An arginine on a loop of the target, a DUF3016 domain-containing protein from Noviherbaspirillum, lay against the first helix of a 73-residue minibinder, offering both a surface for packing and a positive charge. Nearby, the binder's first strand paired with a target strand. Nothing was measured: all structures and outcomes here were computed.

Target sequence: MRYPFIRQFLHSAICGAMLLSSPILFAGETKVSFMEPENFTDARLNRPSGGADRLVLSTMQRHLQQLGERCLPAGETLAIRILDIDLAGQVEWWRGPSGQTRVMREVTWPRIKLSYALQDGTQSGKETQQEISDINYLQESPYVRAESTPLPYERAMLTRWFKQKFCRK

Starting binder, the initial lead: MKTTDELILEHASAVLDQLLAEGEDDVRLEINPNLGSALVEIDRADNRAVLVYPDGDTITLVLDDDGVYRPAE

This is the structural model for those sequences.
């Protein structure tokens, strides 16, 4: 049917409406702040603990913001305060020529302490404090992390937590 | 003159040798974040390790008869 304007009209109208109906107005917002990051347990990729790398903080903030854009309906704002970061693994300063090697062990699973509050319109929800961890973090293959995005273990852990709490299935 | 990839490989081999001497197995490493992070996964059951470079390329390292991890080719 080379001239079925009726069929093309029906599919085009549905497809066009879906493309135009969900720009910024249907996305919620996640706001992330870091509380005293100089006191974080382990938030430096290549140096012993004590403080936080800007790359660690920005990577975590960006990841949570992207999850909010995918999962939160328009009009909702999730405020997350990061209270502590304990990255997967640990820098073992005695290893290698530069002392910049982070070793991932079964006992060095990632932990993040945070508090969050979900705001819907003008009403703020109660702030809830939680520690998130992934004791089984070594069960994933490193090939899944072949891309150069940092914090693969923490991003996976936060994705599971965020989806369970805030994303509709 | 050594390239970044050669420096990463030398660092990974040195750390793998230390871990082998300590009897460590099934650990993962994130090495040299200042040159771009590289990941190493050790499989001591097969005497192998996989090095993943920051660009996603991989090399398999095999434990040789001298007790040193070297590229398979």
């Amino acid at each position: 049917m080379r001239y079925p304007f009726i069929r093309q009209f029906l599919h085009s109208a549905i497809c066009g409406a879906m493309l135009l109906s969900s720009p910024i107005l249907f996305a919620g917002e996640t706001k992330v702040s870091f509380m005293e990051p100089e006191n974080f347990t382990d938030a430096r990729l290549n140096r012993p603990s004590g403080g936080a790398d800007r790359l660690v903080l920005s990577t975590m903030q960006r990841h949570l913001q992207q999850l909010g854009e995918r999962c939160l309906p328009a009009g909702e704002t999730l405020a997350i305060r990061i209270l502590d970061i304990d990255l997967a693994g640990q820098v073992e300063w005695w290893r290698g020529p530069s002392g910049q090697t982070r070793v991932m062990r079964e006992v060095t699973w990632p932990r993040i302490k945070l508090s969050y509050a979900l705001q819907d319109g003008t009403q703020s929800g109660k702030e809830t404090q939680q520690e998130i961890s992934d004791i089984n973090y070594l069960q994933e293959s490193p090939y899944v992390r072949a891309e150069s995005t940092p914090l693969p273990y923490e991003r996976a852990m936060l994705t599971r937590w965020f989806k369970q709490k805030f994303c509709r299935k | 003159m050594k390239t970044t990839d050669e420096l990463i490989l030398e660092h990974a081999s040195a750390v793998l040798d230390q871990l082998l001497a300590e009897g460590e197995d099934d650990v993962r490493l994130e090495i040299n974040p200042n040159l771009g992070s590289a990941l190493v996964e050790i499989d001591r059951a097969d005497n192998r390790a996989v090095l993943v470079y920051p660009d996603g390329d991989t090399i398999t390292l095999v434990l040789d008869d001298d007790g040193v991890y070297r590229p398979a080719e």

The first design combined p.Leu19Thr, p.Asn34Met and p.Glu41Tyr. In the binder, helical Leu19 had rested against that arginine, target Arg95; loop residue Asn34 had hydrogen-bonded to target Gln100; and second-strand Glu41 had touched target Pro142. These mutations were predicted to render the binder far less potent at binding. No reliable placement emerged, leaving the cause unclear.

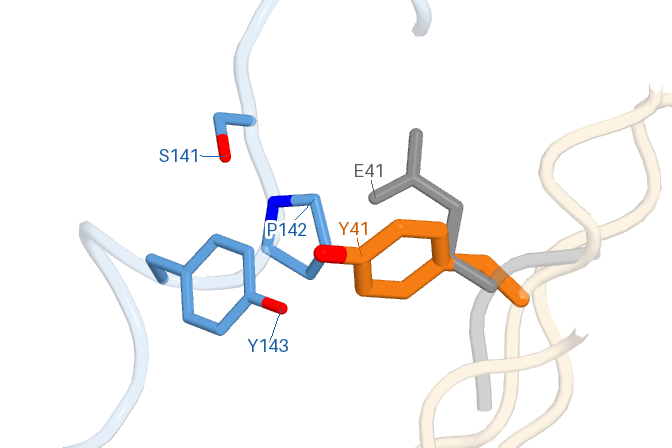
Binder p.Glu41Tyr overlaid on the earlier pose near target Ser141, Pro142 and Tyr143, with the old side chain gray, the new orange and target residues blue. The close-ups each come from a single predicted structure, whose polar contacts are dashed; the discussion ignores those that don't recur across predictions.

Next came p.Gln18Phe, p.Val27Tyr and p.Thr58Leu. Helical Gln18 had hydrogen-bonded to the backbone of target Gly96, first-strand Val27 had grazed target Val103 through Arg105, and fourth-strand Thr58 had lacked lasting contact. With these in place, the modelled binder greatly underperformed the current lead. Its position was uncertain, though phenylalanine's side chain could not have supplied glutamine's bond.

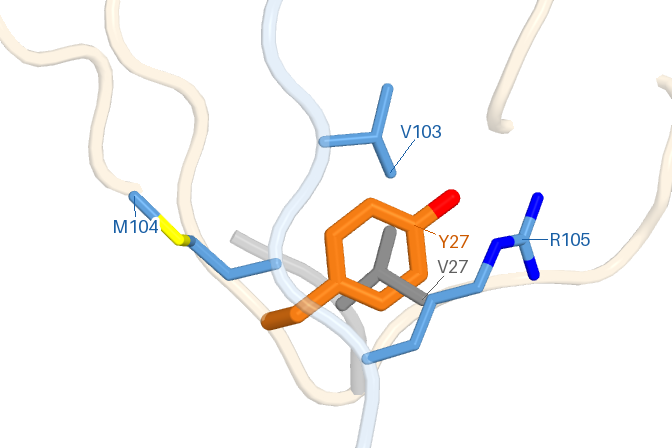
Binder p.Val27Tyr beside target Val103, Met104 and Arg105.

Another design carried p.Glu24Val, p.Leu29Glu and p.Val52Ala. Loop residue Glu24 had formed a salt bridge with target Arg105, first-strand Leu29 had covered target Thr101 and Val103, and third-strand Val52 had made no consistent contact. The binder ended up with much worse predicted binding and no dependable pose. Removing a charge pair and burying a carboxylate were both plausible costs.

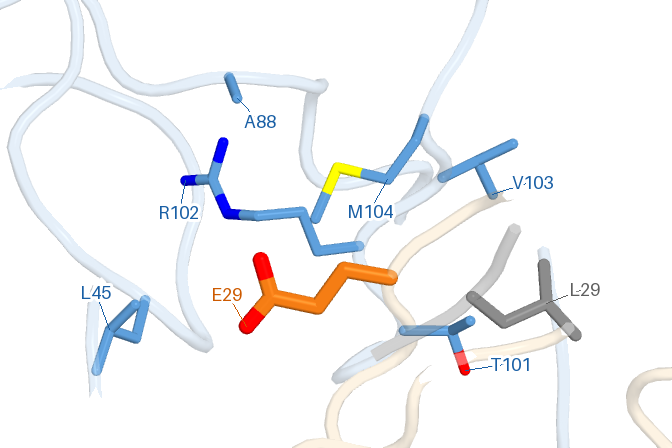
Binder p.Leu29Glu overlaid on the earlier pose near target Thr101 and Val103.

The mutations p.Ile31Asp and p.Pro54Phe replaced a first-strand isoleucine lying against target Thr101 and a loop proline skimming target Ala146 and Ser148. Their computed standing was far below the current lead. The complex was unresolved, but aspartate may have been too polar to replace isoleucine's packing.

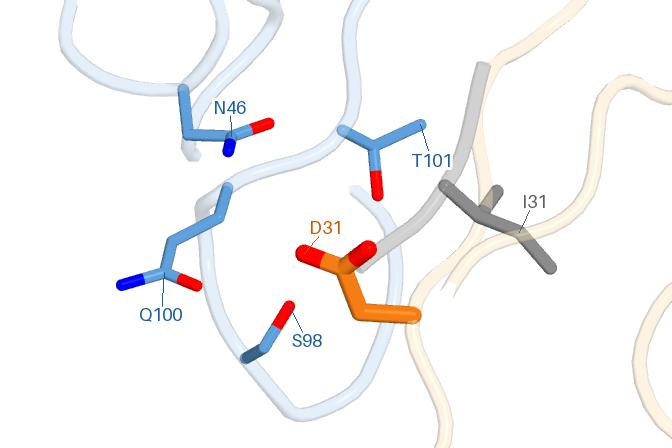
Binder p.Ile31Asp near target Asn46, Gln100 and Thr101.

Pairing p.Leu19Ser with p.Ile31Gln changed the side chains resting on target Arg95 and Thr101, respectively. This probably impaired binding severely, according to the prediction. No convincing arrangement appeared; lost nonpolar surface on both helix and strand was a possible reason.

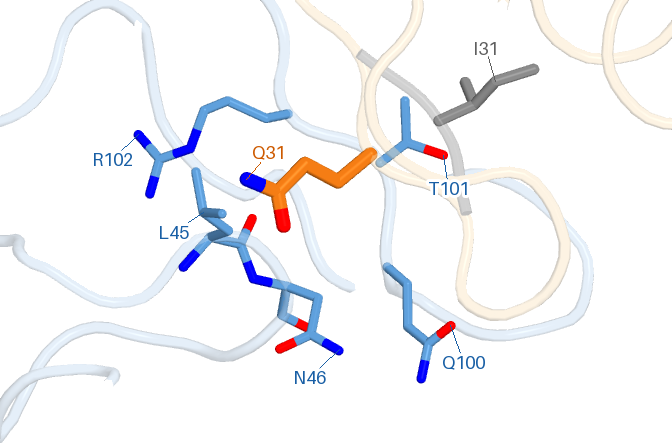
Binder p.Ile31Gln overlaid on the earlier pose near target Gln100, Thr101 and Arg102.

The mutations p.Leu19Gln and p.Leu29Phe altered one leucine against target Arg95 and another against target Thr101 and Val103. They were expected to make the binder far less potent at binding than the current lead. Without a trustworthy pose, added polarity at position 19 and added bulk at 29 both remained suspects.

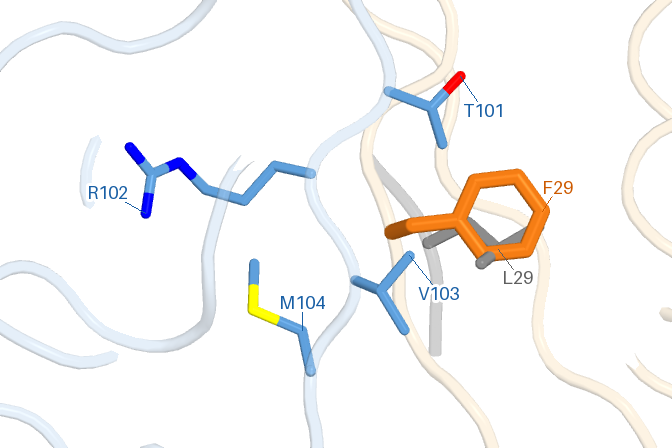
Binder p.Leu29Phe overlaid on the earlier pose near target Thr101 and Val103.

A further design joined p.Val15Asn, p.Gln18Asp and p.Gly56Ile. Helical Val15 had nestled against target Arg95 and Thr101, Gln18 had bonded to target Gly96, and fourth-strand Gly56 had brushed target Ala146. With these mutations, predicted binding fell far short of the current lead. Placement was unreliable, but short polar side chains may have suited this helix face poorly.

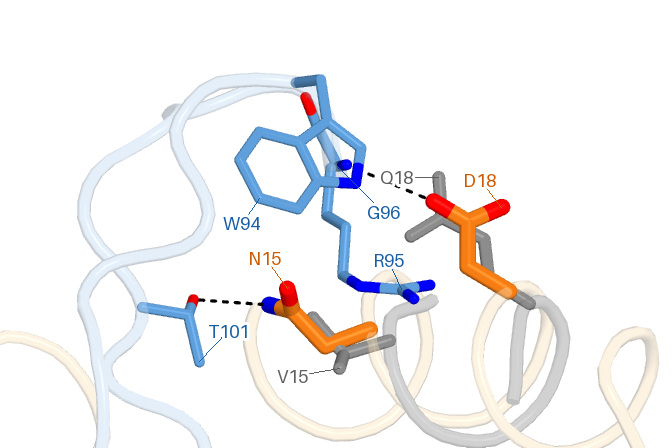
Binder p.Val15Asn and p.Gln18Asp near target Trp94, Arg95, Gly96 and Thr101.

The set p.Gln18Thr, p.Pro54Asn and p.Thr58Asn changed the glutamine bonded to target Gly96, the proline near target Ser148 and a threonine without a regular partner. As for modelled binding, it ended up worse. No clear pose formed; threonine was perhaps too short to reach the target backbone.

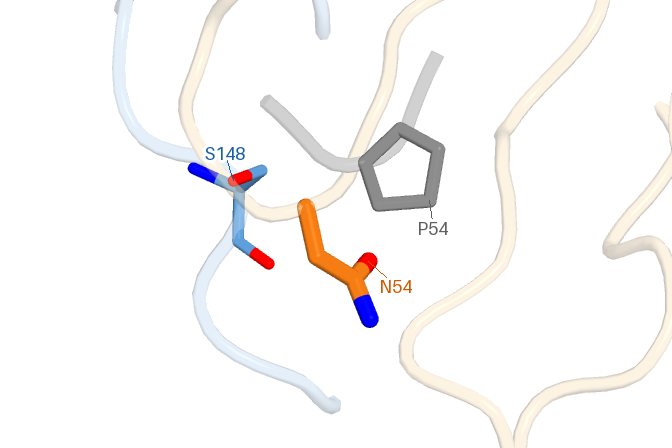
Binder p.Pro54Asn beside target Ser148.

Both p.His11Tyr and p.Gln18His fell on the first helix, where His11 had touched target Pro97 and hydrogen-bonded to target Thr101, and Gln18 had reached target Gly96. The prediction put this design well behind the current lead by a large margin. Its geometry was uncertain, though the new rings might have disrupted those hydrogen bonds.

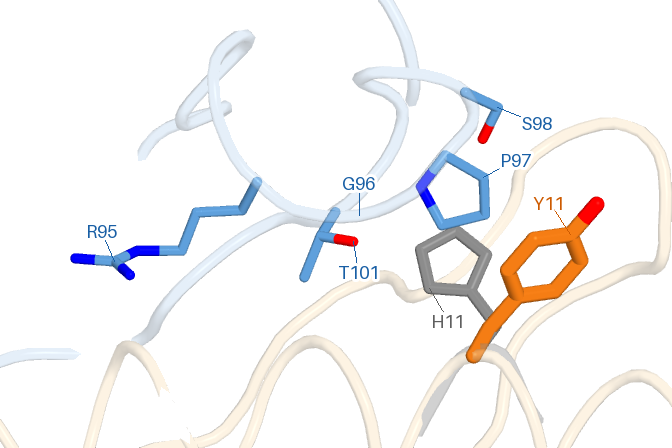
Binder p.His11Tyr overlaid on the earlier pose near target Pro97 and Thr101.

Combining p.Leu19Gln with p.Pro54Lys replaced the leucine on target Arg95 and the proline grazing target Ala146 and Ser148. The pair sharply impaired computed binding and gave no credible pose. As in the earlier Leu19 replacements, lost packing against the arginine may have contributed.

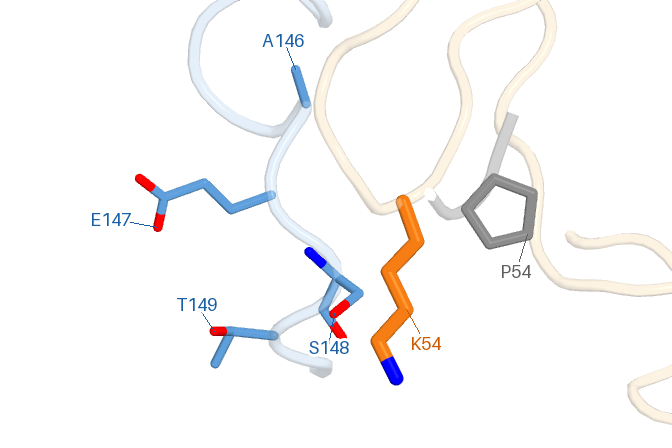
Binder p.Pro54Lys overlaid on the earlier pose near target Ala146, Glu147 and Ser148.

Then p.Gln18Thr returned with p.Glu30Tyr. Gln18 had bonded to target Gly96, while first-strand Glu30 had paired backbone to backbone with target Arg102. The mutations were predicted to leave the binder less potent at binding, and its placement was unsettled. Tyrosine could in principle have preserved backbone pairing, so shortening residue 18 was again a possible cause.

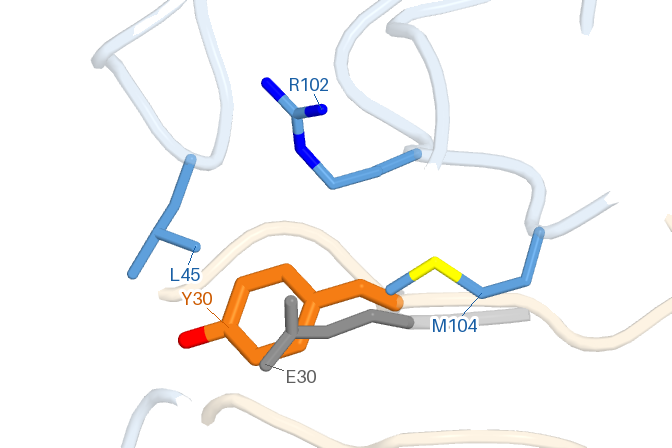
Binder p.Glu30Tyr near target Leu45, Arg102 and Met104.

The next design introduced p.Arg28His and p.Leu39Tyr. First-strand Arg28 had paired with the backbone of target Met104, leaned on target Met104 and Leu138, and hydrogen-bonded to the backbones of target Leu138 and Glu140. Second-strand Leu39 had scarcely reached target Pro142. With both in place, the binder was predicted to outperform the current lead by far, and it became the lead.

His28 kept the pairing and packing but traded arginine's other bonds for one to target Tyr153. Tyr39 settled against target Val144 and Pro152, while binder Pro33 lost contact with target Gln100. The rings probably fitted this neighbouring patch better, although neither mutation was tested alone.

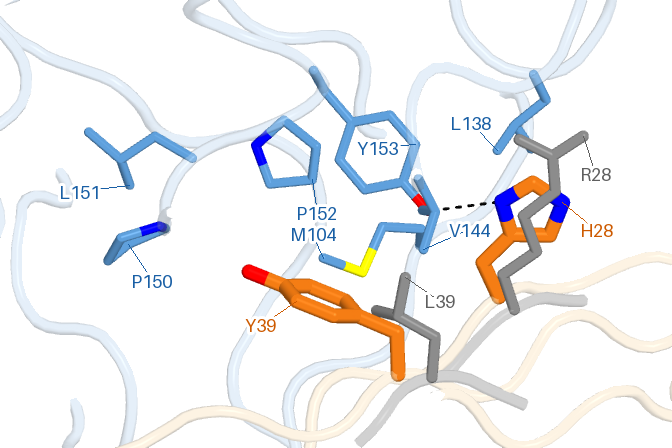
Binder p.Arg28His and p.Leu39Tyr among target Met104, Leu138, Val144, Pro152 and Tyr153.

Onto this lead went p.His11Gln and p.Pro54Ala. His11 had contacted target Pro97 and Thr101, and Pro54 had by now acquired a backbone hydrogen bond to target Ser148. Expected binding ended up much worse, so both were dropped. Gln11 hydrogen-bonded to target Ser98 and Thr101, but Ala54 only skimmed the target, and binder His28 lost its bond to target Tyr153. Removing the rigid proline may have loosened that side of the interface.

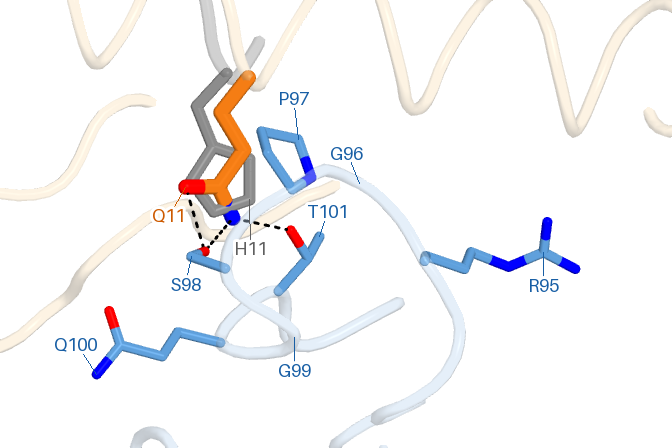
Binder p.His11Gln near target Pro97, Ser98 and Thr101.

The mutations p.Glu22Ile and p.Asp57Ala removed two acids: helical Glu22, salt-bridged to target Arg95, and fourth-strand Asp57, which had no stable target partner. The design's computed standing was below the current lead. Ile22 hardly reached the arginine and Ala57 remained unengaged, suggesting that the missing salt bridge was responsible.

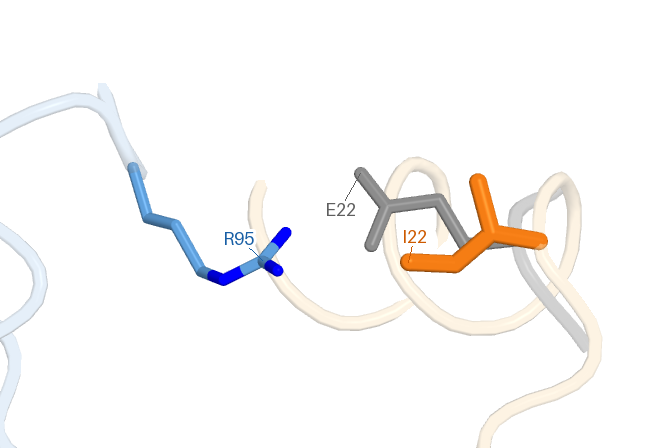
Binder p.Glu22Ile beside target Arg95.

Another design combined p.His11Gln, p.Leu20His and p.Asp26Asn. His11 had met target Pro97 and Thr101, helical Leu20 had made no persistent contact, and loop residue Asp26 had brushed target Leu138. Together the mutations were predicted to improve binding, and all were carried forward.

Gln11 hydrogen-bonded to target Ser98 and Thr101 and to the backbones of target Arg95 and Ser98. Asn26 bonded to target Glu106, whose charge might have repelled aspartate, while His20 found no partner. Binder Glu10 and Glu30 gained packing on target Pro97 and Met104, respectively. The richer polar network probably helped, but Gln11 had also appeared in a losing design and could not take sole credit.

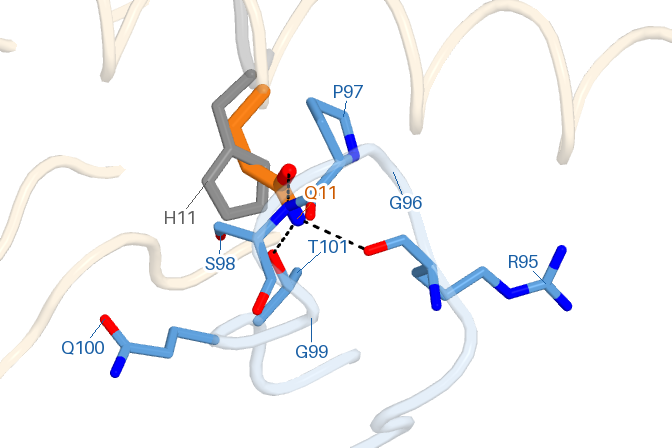
Binder p.His11Gln near target Arg95, Gly96, Ser98 and Thr101.

The pair p.Leu19Glu and p.Pro33Ile changed the leucine on target Arg95 and a loop proline resting on target Leu45 and Asn46. It was predicted to render the binder far less potent at binding than the current lead. No reliable complex emerged. Any attraction between glutamate and the arginine apparently failed to offset lost packing or an altered loop.

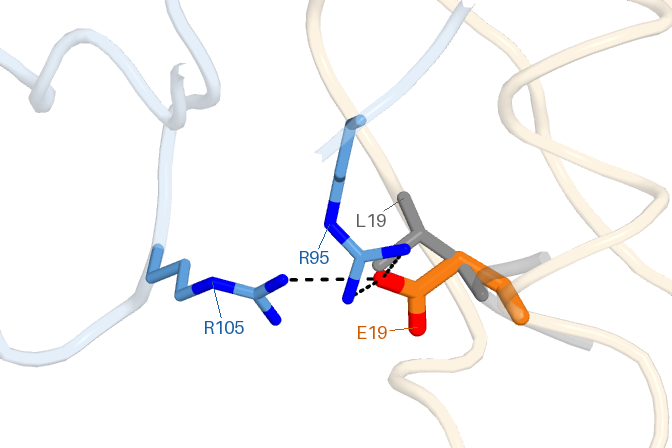
Binder p.Leu19Glu near target Arg95 and Arg105.

The best design overall carried p.His11Gln, p.Leu20His, p.Asp26Asn, p.Arg28His and p.Leu39Tyr, with a confidently modelled interface and far better predicted binding than the start.

Final sequence: MKTTDELILEQASAVLDQLHAEGEDNVHLEINPNLGSAYVEIDRADNRAVLVYPDGDTITLVLDDDGVYRPAE

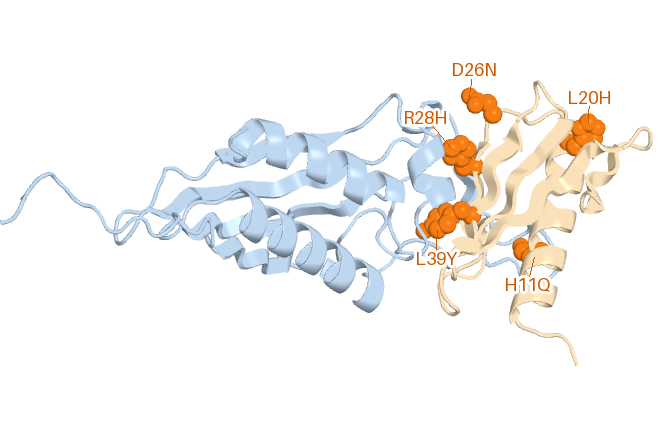
The final complex, with the target pale blue, the binder pale orange and mutated side chains as orange spheres.

The predictions favored a binder whose residues 28, 30 and 32 paired with the backbones of target Met104, Arg102 and Gln100. Nonpolar binder Val15, Leu19 and Leu29 covered target Arg95, Thr101 and Val103, while acidic Glu22 and Glu24 met target Arg95 and Arg105. Amides at binder positions 11, 18 and 26 supplied hydrogen bonds, and the rings of His28 and Tyr39 engaged target Tyr153 and Pro152. Because mutations came in groups, these preferences remained inferences. The predictions argued against polar replacements at binder positions 15, 19, 29 and 31, against removing either salt bridge, and against replacing Gln18, Pro33 or Pro54.